The target is UPF0250 protein DEQ32_07065.

Target sequence: MNELEAPNISFPCDYPIKVVGDTRAGLHEDVYEIVLKHDPSLTTDKVSQRTSRKGNFISISFMLRAVGQEQLEALFDDLKKLEAVRMVL

Starting nanobody, numbered sequentially along the chain: QVQLQESGGGLVQAGGSLRLSCAASERPLSLYPNGWYRQAPGKEREFVATINIFDSTNYADSVKGRFTISRDNAKNTVYLQMNSLKPEDTAVYYCAAWLISNLDEPDYWGQGTQVTVSS

Computed backbone of the complex, before any changes:
Amino acid sequence: MNELEAPNISFPCDYPIKVVGDTRAGLHEDVYEIVLKHDPSLTTDKVSQRTSRKGNFISISFMLRAVGQEQLEALFDDLKKLEAVRMVL
Amino acid sequence: QVQLQESGGGLVQAGGSLRLSCAASERPLSLYPNGWYRQAPGKEREFVATINIFDSTNYADSVKGRFTISRDNAKNTVYLQMNSLKPEDTAVYYCAAWLISNLDEPDYWGQGTQVTVSS
Repeated sequence: MNELEAPNISFPCDYPIKVVGDTRAGLHEDVYEIVLKHDPSLTTDKVSQRTSRKGNFISISFMLRAVGQEQLEALFDDLKKLEAVRMVL
Repeated sequence: QVQLQESGGGLVQAGGSLRLSCAASERPLSLYPNGWYRQAPGKEREFVATINIFDSTNYADSVKGRFTISRDNAKNTVYLQMNSLKPEDTAVYYCAAWLISNLDEPDYWGQGTQVTVSS
């Protein structure tokens, strides 16, 4: 049975996640702390950031050690609660 | 490559509803983040809604509670259910996808479908 529409993810795996939000002080640190809560293996070398061309948005990318669907749902819920976060991709 | 085709736009009274569809070919949409953007005359194209490969959704503040993005993997189609429409929702709506790891902006776009909300 081939489910071409669903991600073919075997847990545990490493998966890249991107958080896009409004530029503000402390957002990178807030995101880092939330991700670390759900992935204790996170280190600073797994996280990078980039500012939009006009400086209005920041993109924070991280390599997540994904261990299951419950972890992912909780992580995304926590990230979306940050006021500055616009989308999690 | 992917080709995106929007449909479902039209003229609707304020308070009404529309459902936009975005059908894709060539590649399963479920393997990539998908989204909806809109552009009103004289304004920049703006983010409306996204759905990522884990089915997590995000919405612009202006549409939260009124719009719902969803995906039907069997039909390879992304939807935008728009309820409680307001005249400020008038815009061309574009389906978008992030196929390449350059995730700052979508790299694939549909042609757009006009939504007009009259007061």

All structures and binding outcomes here come from computed models of the complex, not from measurements.

What happens with F54R, in the binder's CDR2? Predicted binding is reduced relative to the starting design, which is the first baseline. Phe54 rests against the target's Tyr15, Leu72 and Phe76, whereas the Arg54 mutant cannot be placed reliably on the target. A charged side chain probably suits this hydrophobic patch less well than an aromatic ring does.

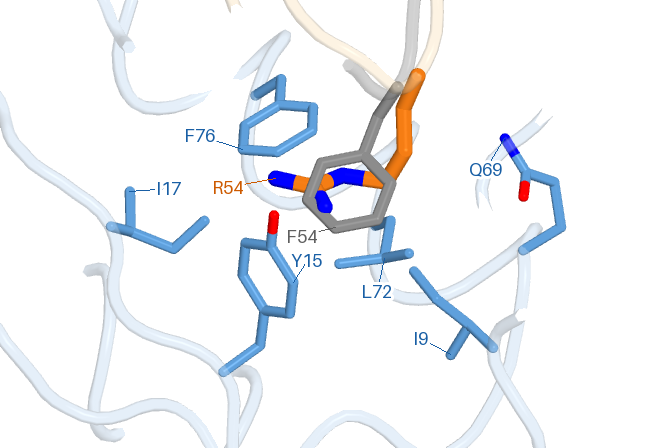
F54R overlaid on the baseline pose, with the old side chain gray, the new one orange, and target Ile9, Tyr15, Ile17, Gln69, Leu72 and Phe76 blue. Only one of the repeated predictions is pictured each time, with dashes for its possible hydrogen bonds; the text goes by what most predictions agree on, which may be fewer bonds.

How does N58E, also in CDR2, fare? It is a far poorer predicted binder. Asn58 lies against target Lys80, Arg86 and Met87 and hydrogen-bonds to the backbone of Val88. With glutamate, the model finds no convincing complex, so having basic target residues nearby is apparently not enough to make an acid fit.

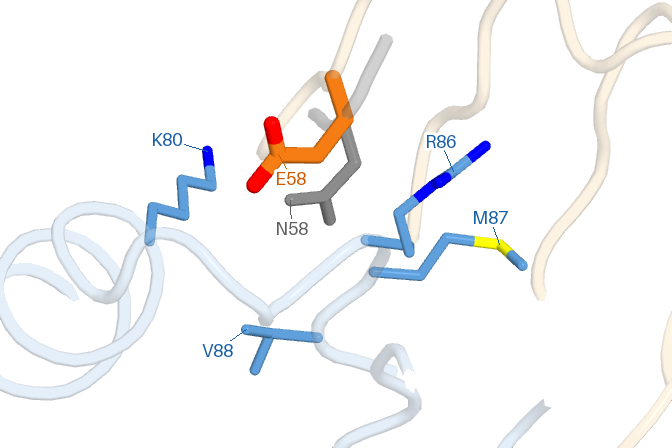
N58E with target Lys80, Arg86, Met87 and Val88.

Does S101T in CDR3 make a difference? Predicted binding is essentially unchanged, and the baseline stays. Ser101 only grazes target Lys18, while Thr101 makes a backbone hydrogen bond to it. An extra contact in a model need not bring an overall gain.

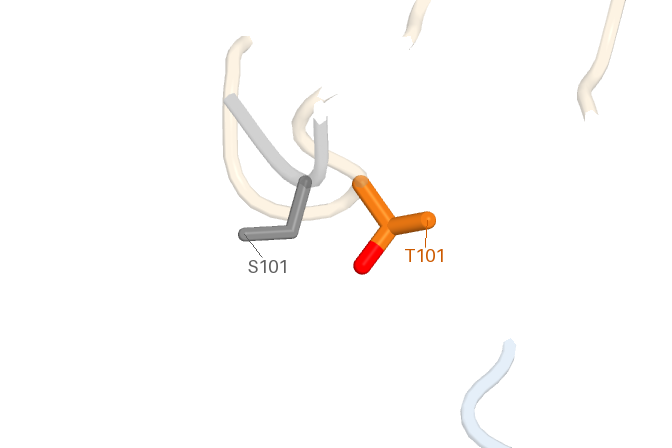
S101T, with no target residue near enough to draw.

What follows from D104R in CDR3? Predicted affinity decreases sharply. Asp104 forms salt bridges with target Lys18 and Arg50, and the mutant has no dependable bound position. Reversing the charge likely replaces attraction to this basic pair with repulsion.

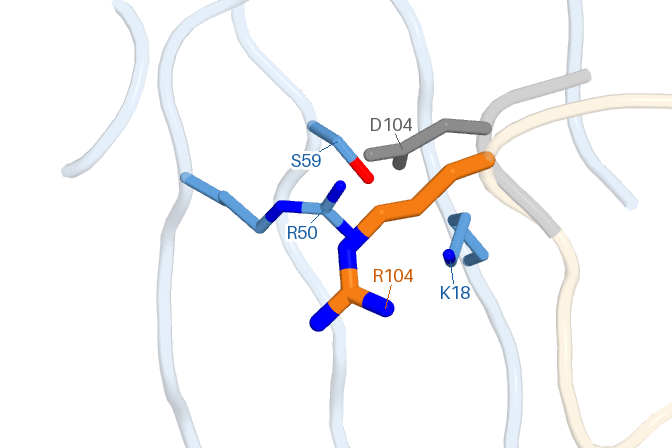
D104R overlaid on the baseline pose, with target Lys18, Arg50 and Ser59.

What does I53F+T57Y do in CDR2? By the model, this mutant is much less likely to bind. In the baseline, Ile53 contacts target Tyr15 and Thr57 makes a backbone hydrogen bond to target Lys80. With both changes, the binder's placement becomes uncertain. The larger rings may crowd the interface, but neither change can be blamed alone.

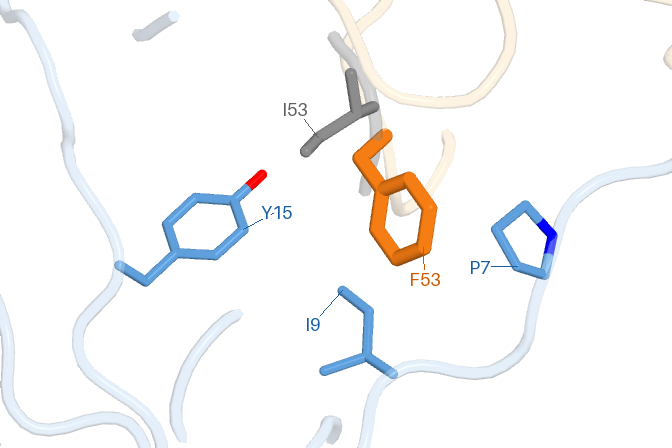
I53F with target Pro7, Ile9 and Tyr15.

How does the binder respond to L31F in CDR1? Its predicted affinity stays about level, so Leu31 is retained. Leucine brushes target Leu4 and Pro7, while phenylalanine settles against Ala6 and Pro7. Closer packing on this stretch near the target's N-terminus seems to add little.

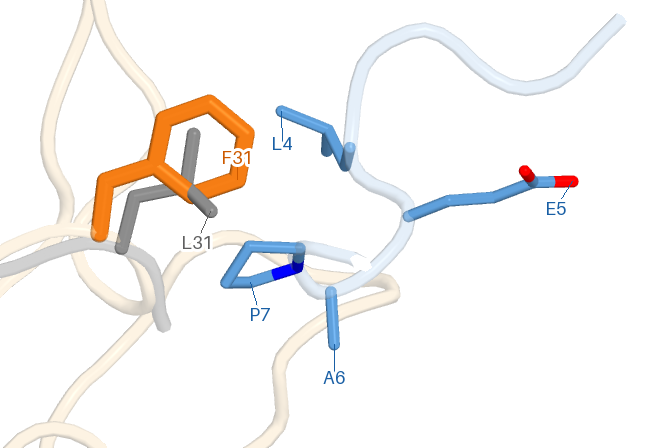
L31F with target Leu4, Glu5, Ala6 and Pro7.

What about N58R, which puts a positive charge in CDR2? Predicted binding is greatly reduced. No reliable complex replaces the one in which Asn58 bonds to the backbone of target Val88. Repulsion from target Lys80 and Arg86 could contribute, but glutamate also does badly, so the sign of the charge cannot be the whole explanation.

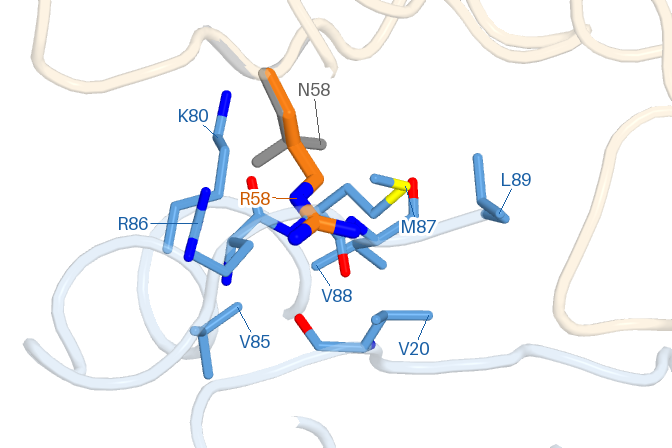
N58R overlaid on the baseline pose, with target Val20, Lys80, Val85, Arg86, Met87, Val88 and Leu89.

How does N58L+L103Q, spanning CDR2 and CDR3, compare? It is a much poorer predicted binder, with no clear docking position. Leucine is about the size of Asn58 but has no amide to offer the backbone of target Val88. Glutamine adds polarity where Leu103 lightly touches target Lys18. The two effects cannot be separated here.

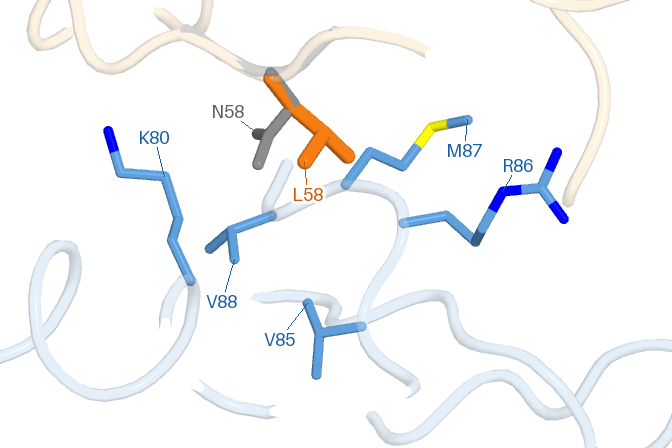
N58L overlaid on the baseline pose, with target Lys80, Val85, Arg86, Met87 and Val88.

What comes of T57I+L103I, in the same two loops? Predicted binding is about the same, and neither change is kept. Ile57 preserves the backbone hydrogen bond that Thr57 makes to target Lys80, plausibly because such a bond depends little on the side chain. Ile103 forms a backbone hydrogen bond to target Lys18, which Leu103 only skims.

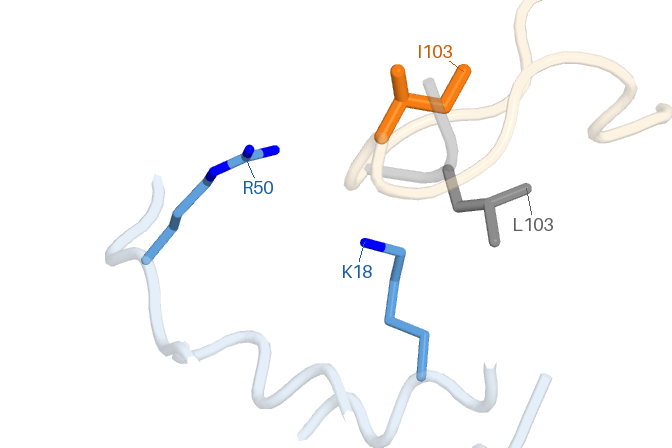
L103I with target Lys18 and Arg50.

Where does N58I leave the binder? It is far less likely to bind, by the model. Asn58's contacts with target Lys80, Arg86, Met87 and Val88 give way to an uncertain arrangement. Hydrophobicity alone does not appear to satisfy this CDR2 site, and isoleucine's branched shape may fit it awkwardly.

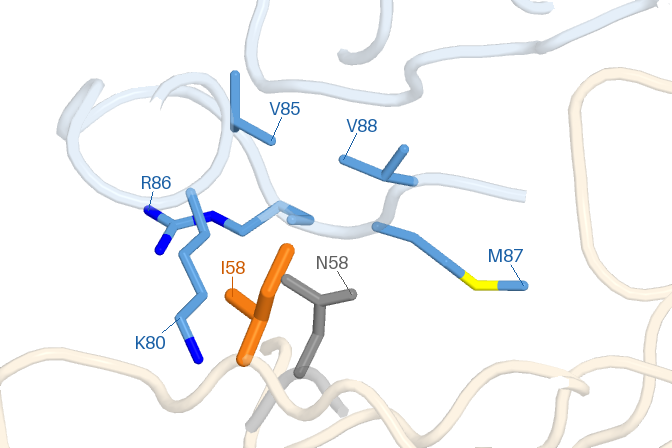
N58I with target Lys80, Val85, Arg86, Met87 and Val88.

What is the effect of I53L+I100L, in CDR2 and CDR3? Predicted affinity increases greatly, and this mutant becomes the baseline. Ile100 has no consistent target contact, but Leu100 reaches target Tyr15, while binder position 53 shifts from Tyr15 toward target Pro7. Elsewhere, the binder's Phe54 gains target Gln69 and its Leu103 gains target Ile17, although its Pro33 and Asn52 lose contact with target Leu89.

Leucine and isoleucine have the same atoms but branch at different carbons, so the gain probably reflects a better fit of shapes around target Tyr15. The credit belongs to the pair, since neither change is tested alone.

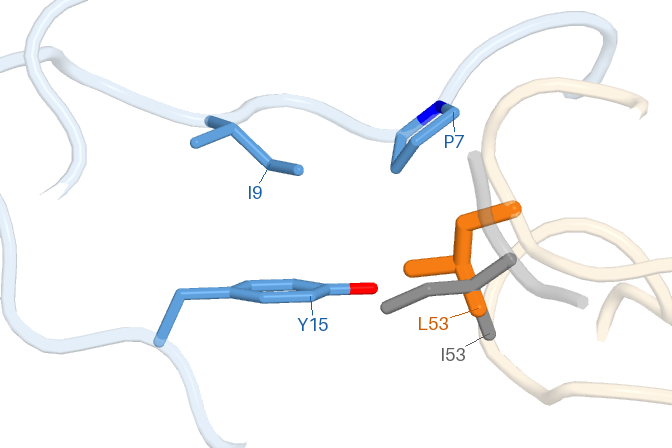
I53L with target Pro7, Ile9 and Tyr15.

Does D107A in CDR3 make a difference? Predicted binding is improved, and the change joins the baseline. Neither Asp107 nor Ala107 holds a steady contact with the target, and elsewhere the binder's framework Asn73 loses its contact with target Glu5. The contacts do not explain this gain.

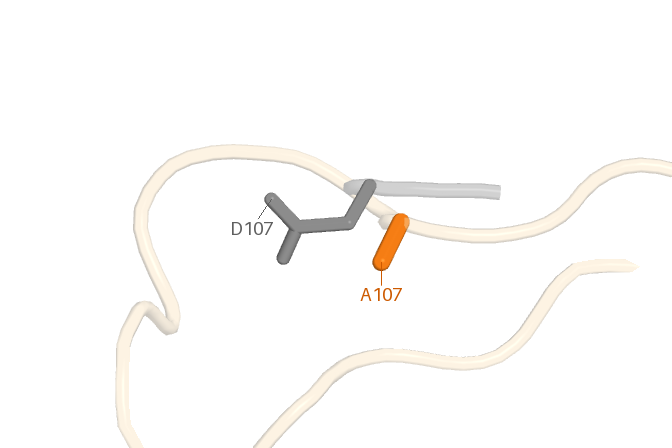
D107A, with no target residue near enough to draw.

How does L53F+S56T fare in CDR2? The mutant is a far poorer predicted binder. Leu53 now sits just within reach of target Pro7, Ile9 and Tyr15, whereas Phe53 presses against Ile9. Thr56 touches target Phe76 as Ser56 does, but the binder's Asn52 loses its contact with that ring. Added bulk may disturb the loop. Both mutants containing Phe53 do badly, though each carries a second change that could be responsible.

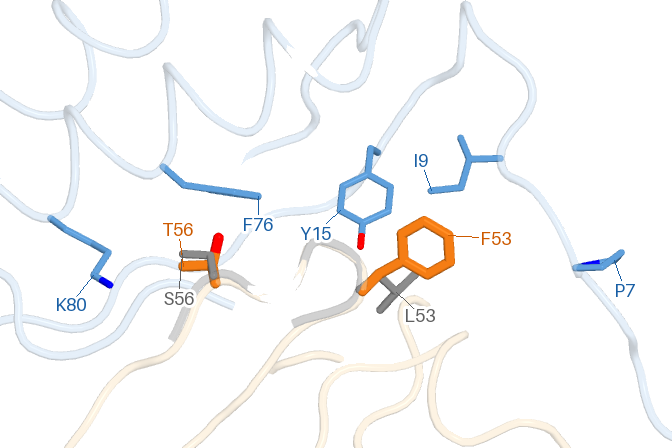
L53F+S56T with target Pro7, Ile9, Tyr15, Phe76 and Lys80.

What about N58Y, which puts an aromatic ring in CDR2? This is a better predicted binder, and it becomes the baseline. Just before the change, Asn58 contacts target Met87 and hydrogen-bonds to the backbone of Val88. Tyr58 gives up that bond but spreads across target Lys80, Val85, Arg86, Met87 and Val88. The binder's Pro33 also regains target Leu89, and its Leu53 settles against target Tyr15.

The hydrogen bond is therefore dispensable in this model. A broad, flat ring may cover the surface in a way that charged or branched aliphatic side chains cannot, although those were tried on an earlier baseline.

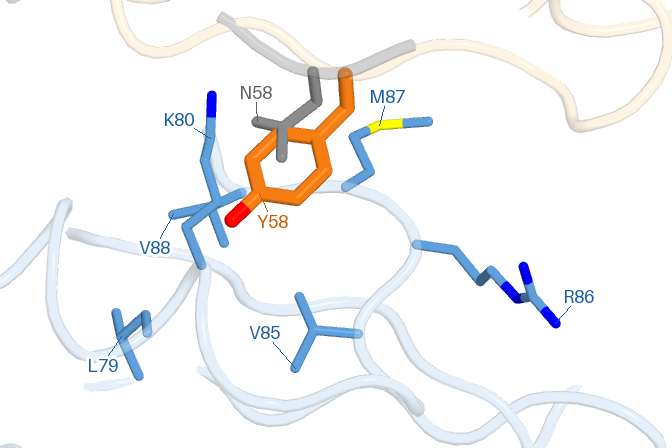
N58Y with target Leu79, Lys80, Val85, Arg86, Met87 and Val88.

What does L103D do in CDR3? Predicted affinity decreases steeply. In this baseline, Leu103 nestles against target Pro16, Ile17, Lys18 and Leu89 and makes a backbone hydrogen bond to Lys18. Asp103 hardly reaches that lysine, despite its opposite charge. The binder's Asn102 picks up a backbone bond to target Lys18, but its Phe54, Tyr58 and Leu100 lose target Gln69, Val85 and Pro16, respectively. Leucine's nonpolar packing seems to help seat the wider interface.

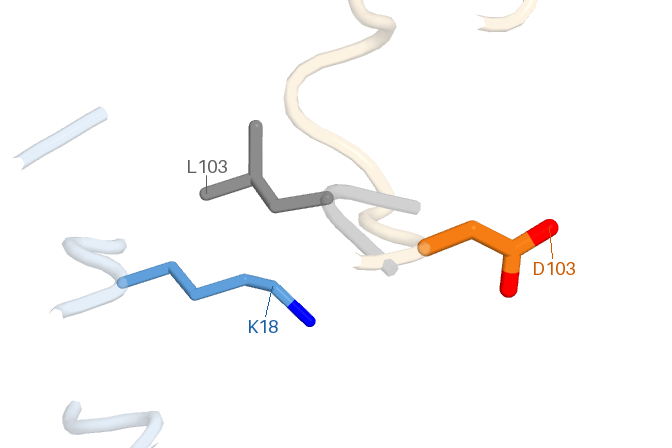
L103D with target Lys18, the baseline binder overlaid on the mutant's pose.

How does T50R+Y58K, in CDR2, compare? By the model, it is much less likely to bind. The binder's Thr50 sits against target Met87 and Leu89, and its Tyr58 covers the adjoining surface. With both replaced, no trustworthy complex emerges. Long, positive side chains probably suit neither the nonpolar residues nor the nearby target Lys80 and Arg86, though each change's share of the loss is unknown.

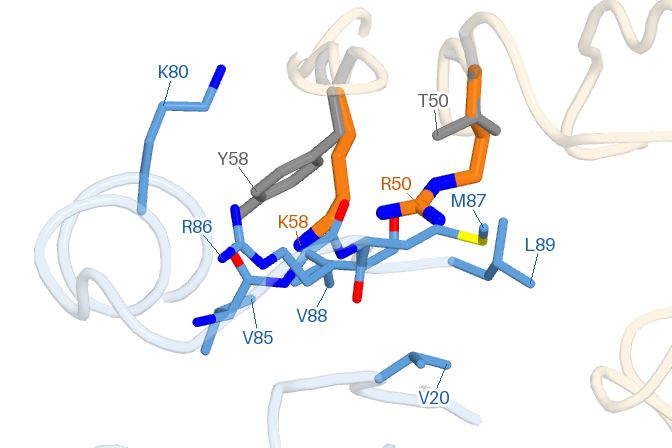
T50R+Y58K overlaid on the baseline pose, with target Val20, Lys80, Val85, Arg86, Met87, Val88 and Leu89.

What follows from D55S in CDR2? Predicted binding is practically unchanged, and Asp55 stays. Neither side chain engages the target consistently, which may be why removing the charge matters so little, even next to the binder's Phe54.

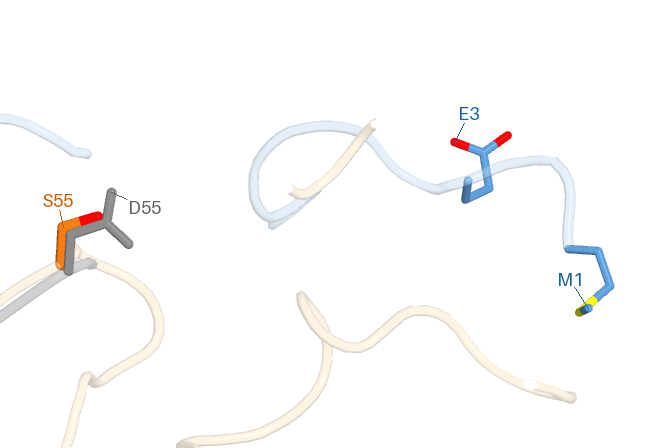
D55S with target Met1 and Glu3.

How does the binder respond to L103V in CDR3? Predicted binding is strongly reduced. Val103 keeps both the backbone hydrogen bond and the packing with target Lys18, but lacks leucine's contacts with Pro16, Ile17 and Leu89. The binder's Leu100 also loses target Pro16. Valine is hydrophobic but shorter, which suggests that reach matters here. Isoleucine was tolerated in T57I+L103I, but in that baseline Leu103 had little packing to lose.

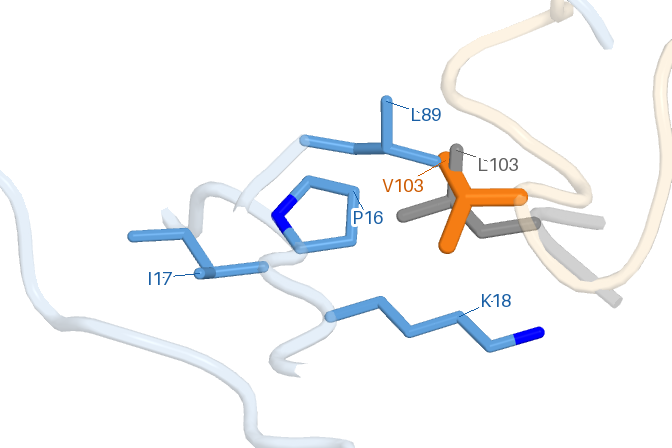
L103V with target Pro16, Ile17, Lys18 and Leu89.

What happens with D104E in CDR3? Predicted affinity holds roughly steady, and the baseline keeps Asp104. Glu104 preserves the salt bridges to target Lys18 and Arg50 and adds a backbone hydrogen bond to Lys18. Taken with D104R, this suggests that negative charge matters more here than exact length.

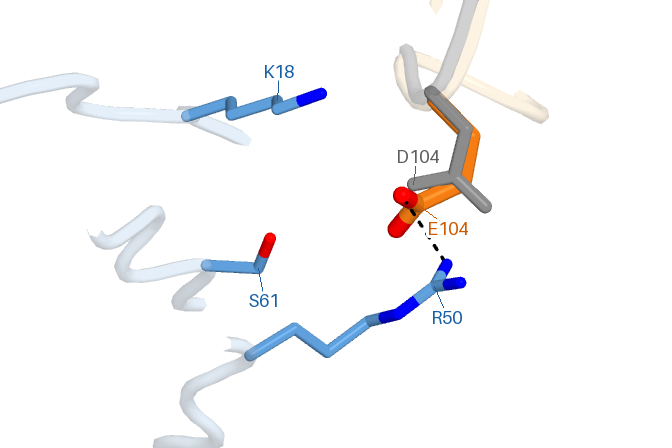
D104E with target Lys18, Arg50 and Ser61.

The best design overall carries I53L+N58Y+I100L+D107A. It is a far better predicted binder than the starting nanobody, and its interface is modelled with confidence.

Final sequence: QVQLQESGGGLVQAGGSLRLSCAASERPLSLYPNGWYRQAPGKEREFVATINLFDSTYYADSVKGRFTISRDNAKNTVYLQMNSLKPEDTAVYYCAAWLLSNLDEPAYWGQGTQVTVSS

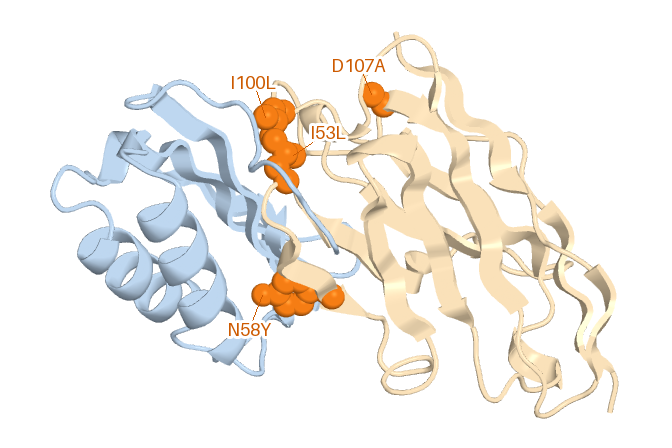
The whole final complex, with the target pale blue, the binder pale orange and the side chains that differ from the start as orange spheres.

Against this target, the predictions favor closely fitted hydrophobic and aromatic side chains in CDR2 and CDR3, together with an acidic anchor. In CDR2, they favor phenylalanine at 54 for the patch around target Tyr15, Leu72 and Phe76, and tyrosine at 58 for target Lys80 and the stretch from Val85 to Val88. In CDR3, they favor leucine at 103 to span target Pro16, Ile17, Lys18 and Leu89, and aspartate or glutamate at 104 to pair with target Lys18 and Arg50. Leucines at binder positions 53 and 100 are favored as a pair around target Tyr15, and alanine at 107 helps for no evident structural reason. The binder's Pro33, Phe47, Thr50, Asn52 and Trp98 add cover over target Met87 and Leu89, while its positions 31, 55 and 101 are indifferent to the changes tried.

The predictions disfavor arginine at binder positions 54 or 104, charged or branched aliphatic side chains at 58, and aspartate or valine at 103. Phenylalanine at 53 and arginine at 50 also warrant caution, though the evidence against them comes only from paired changes.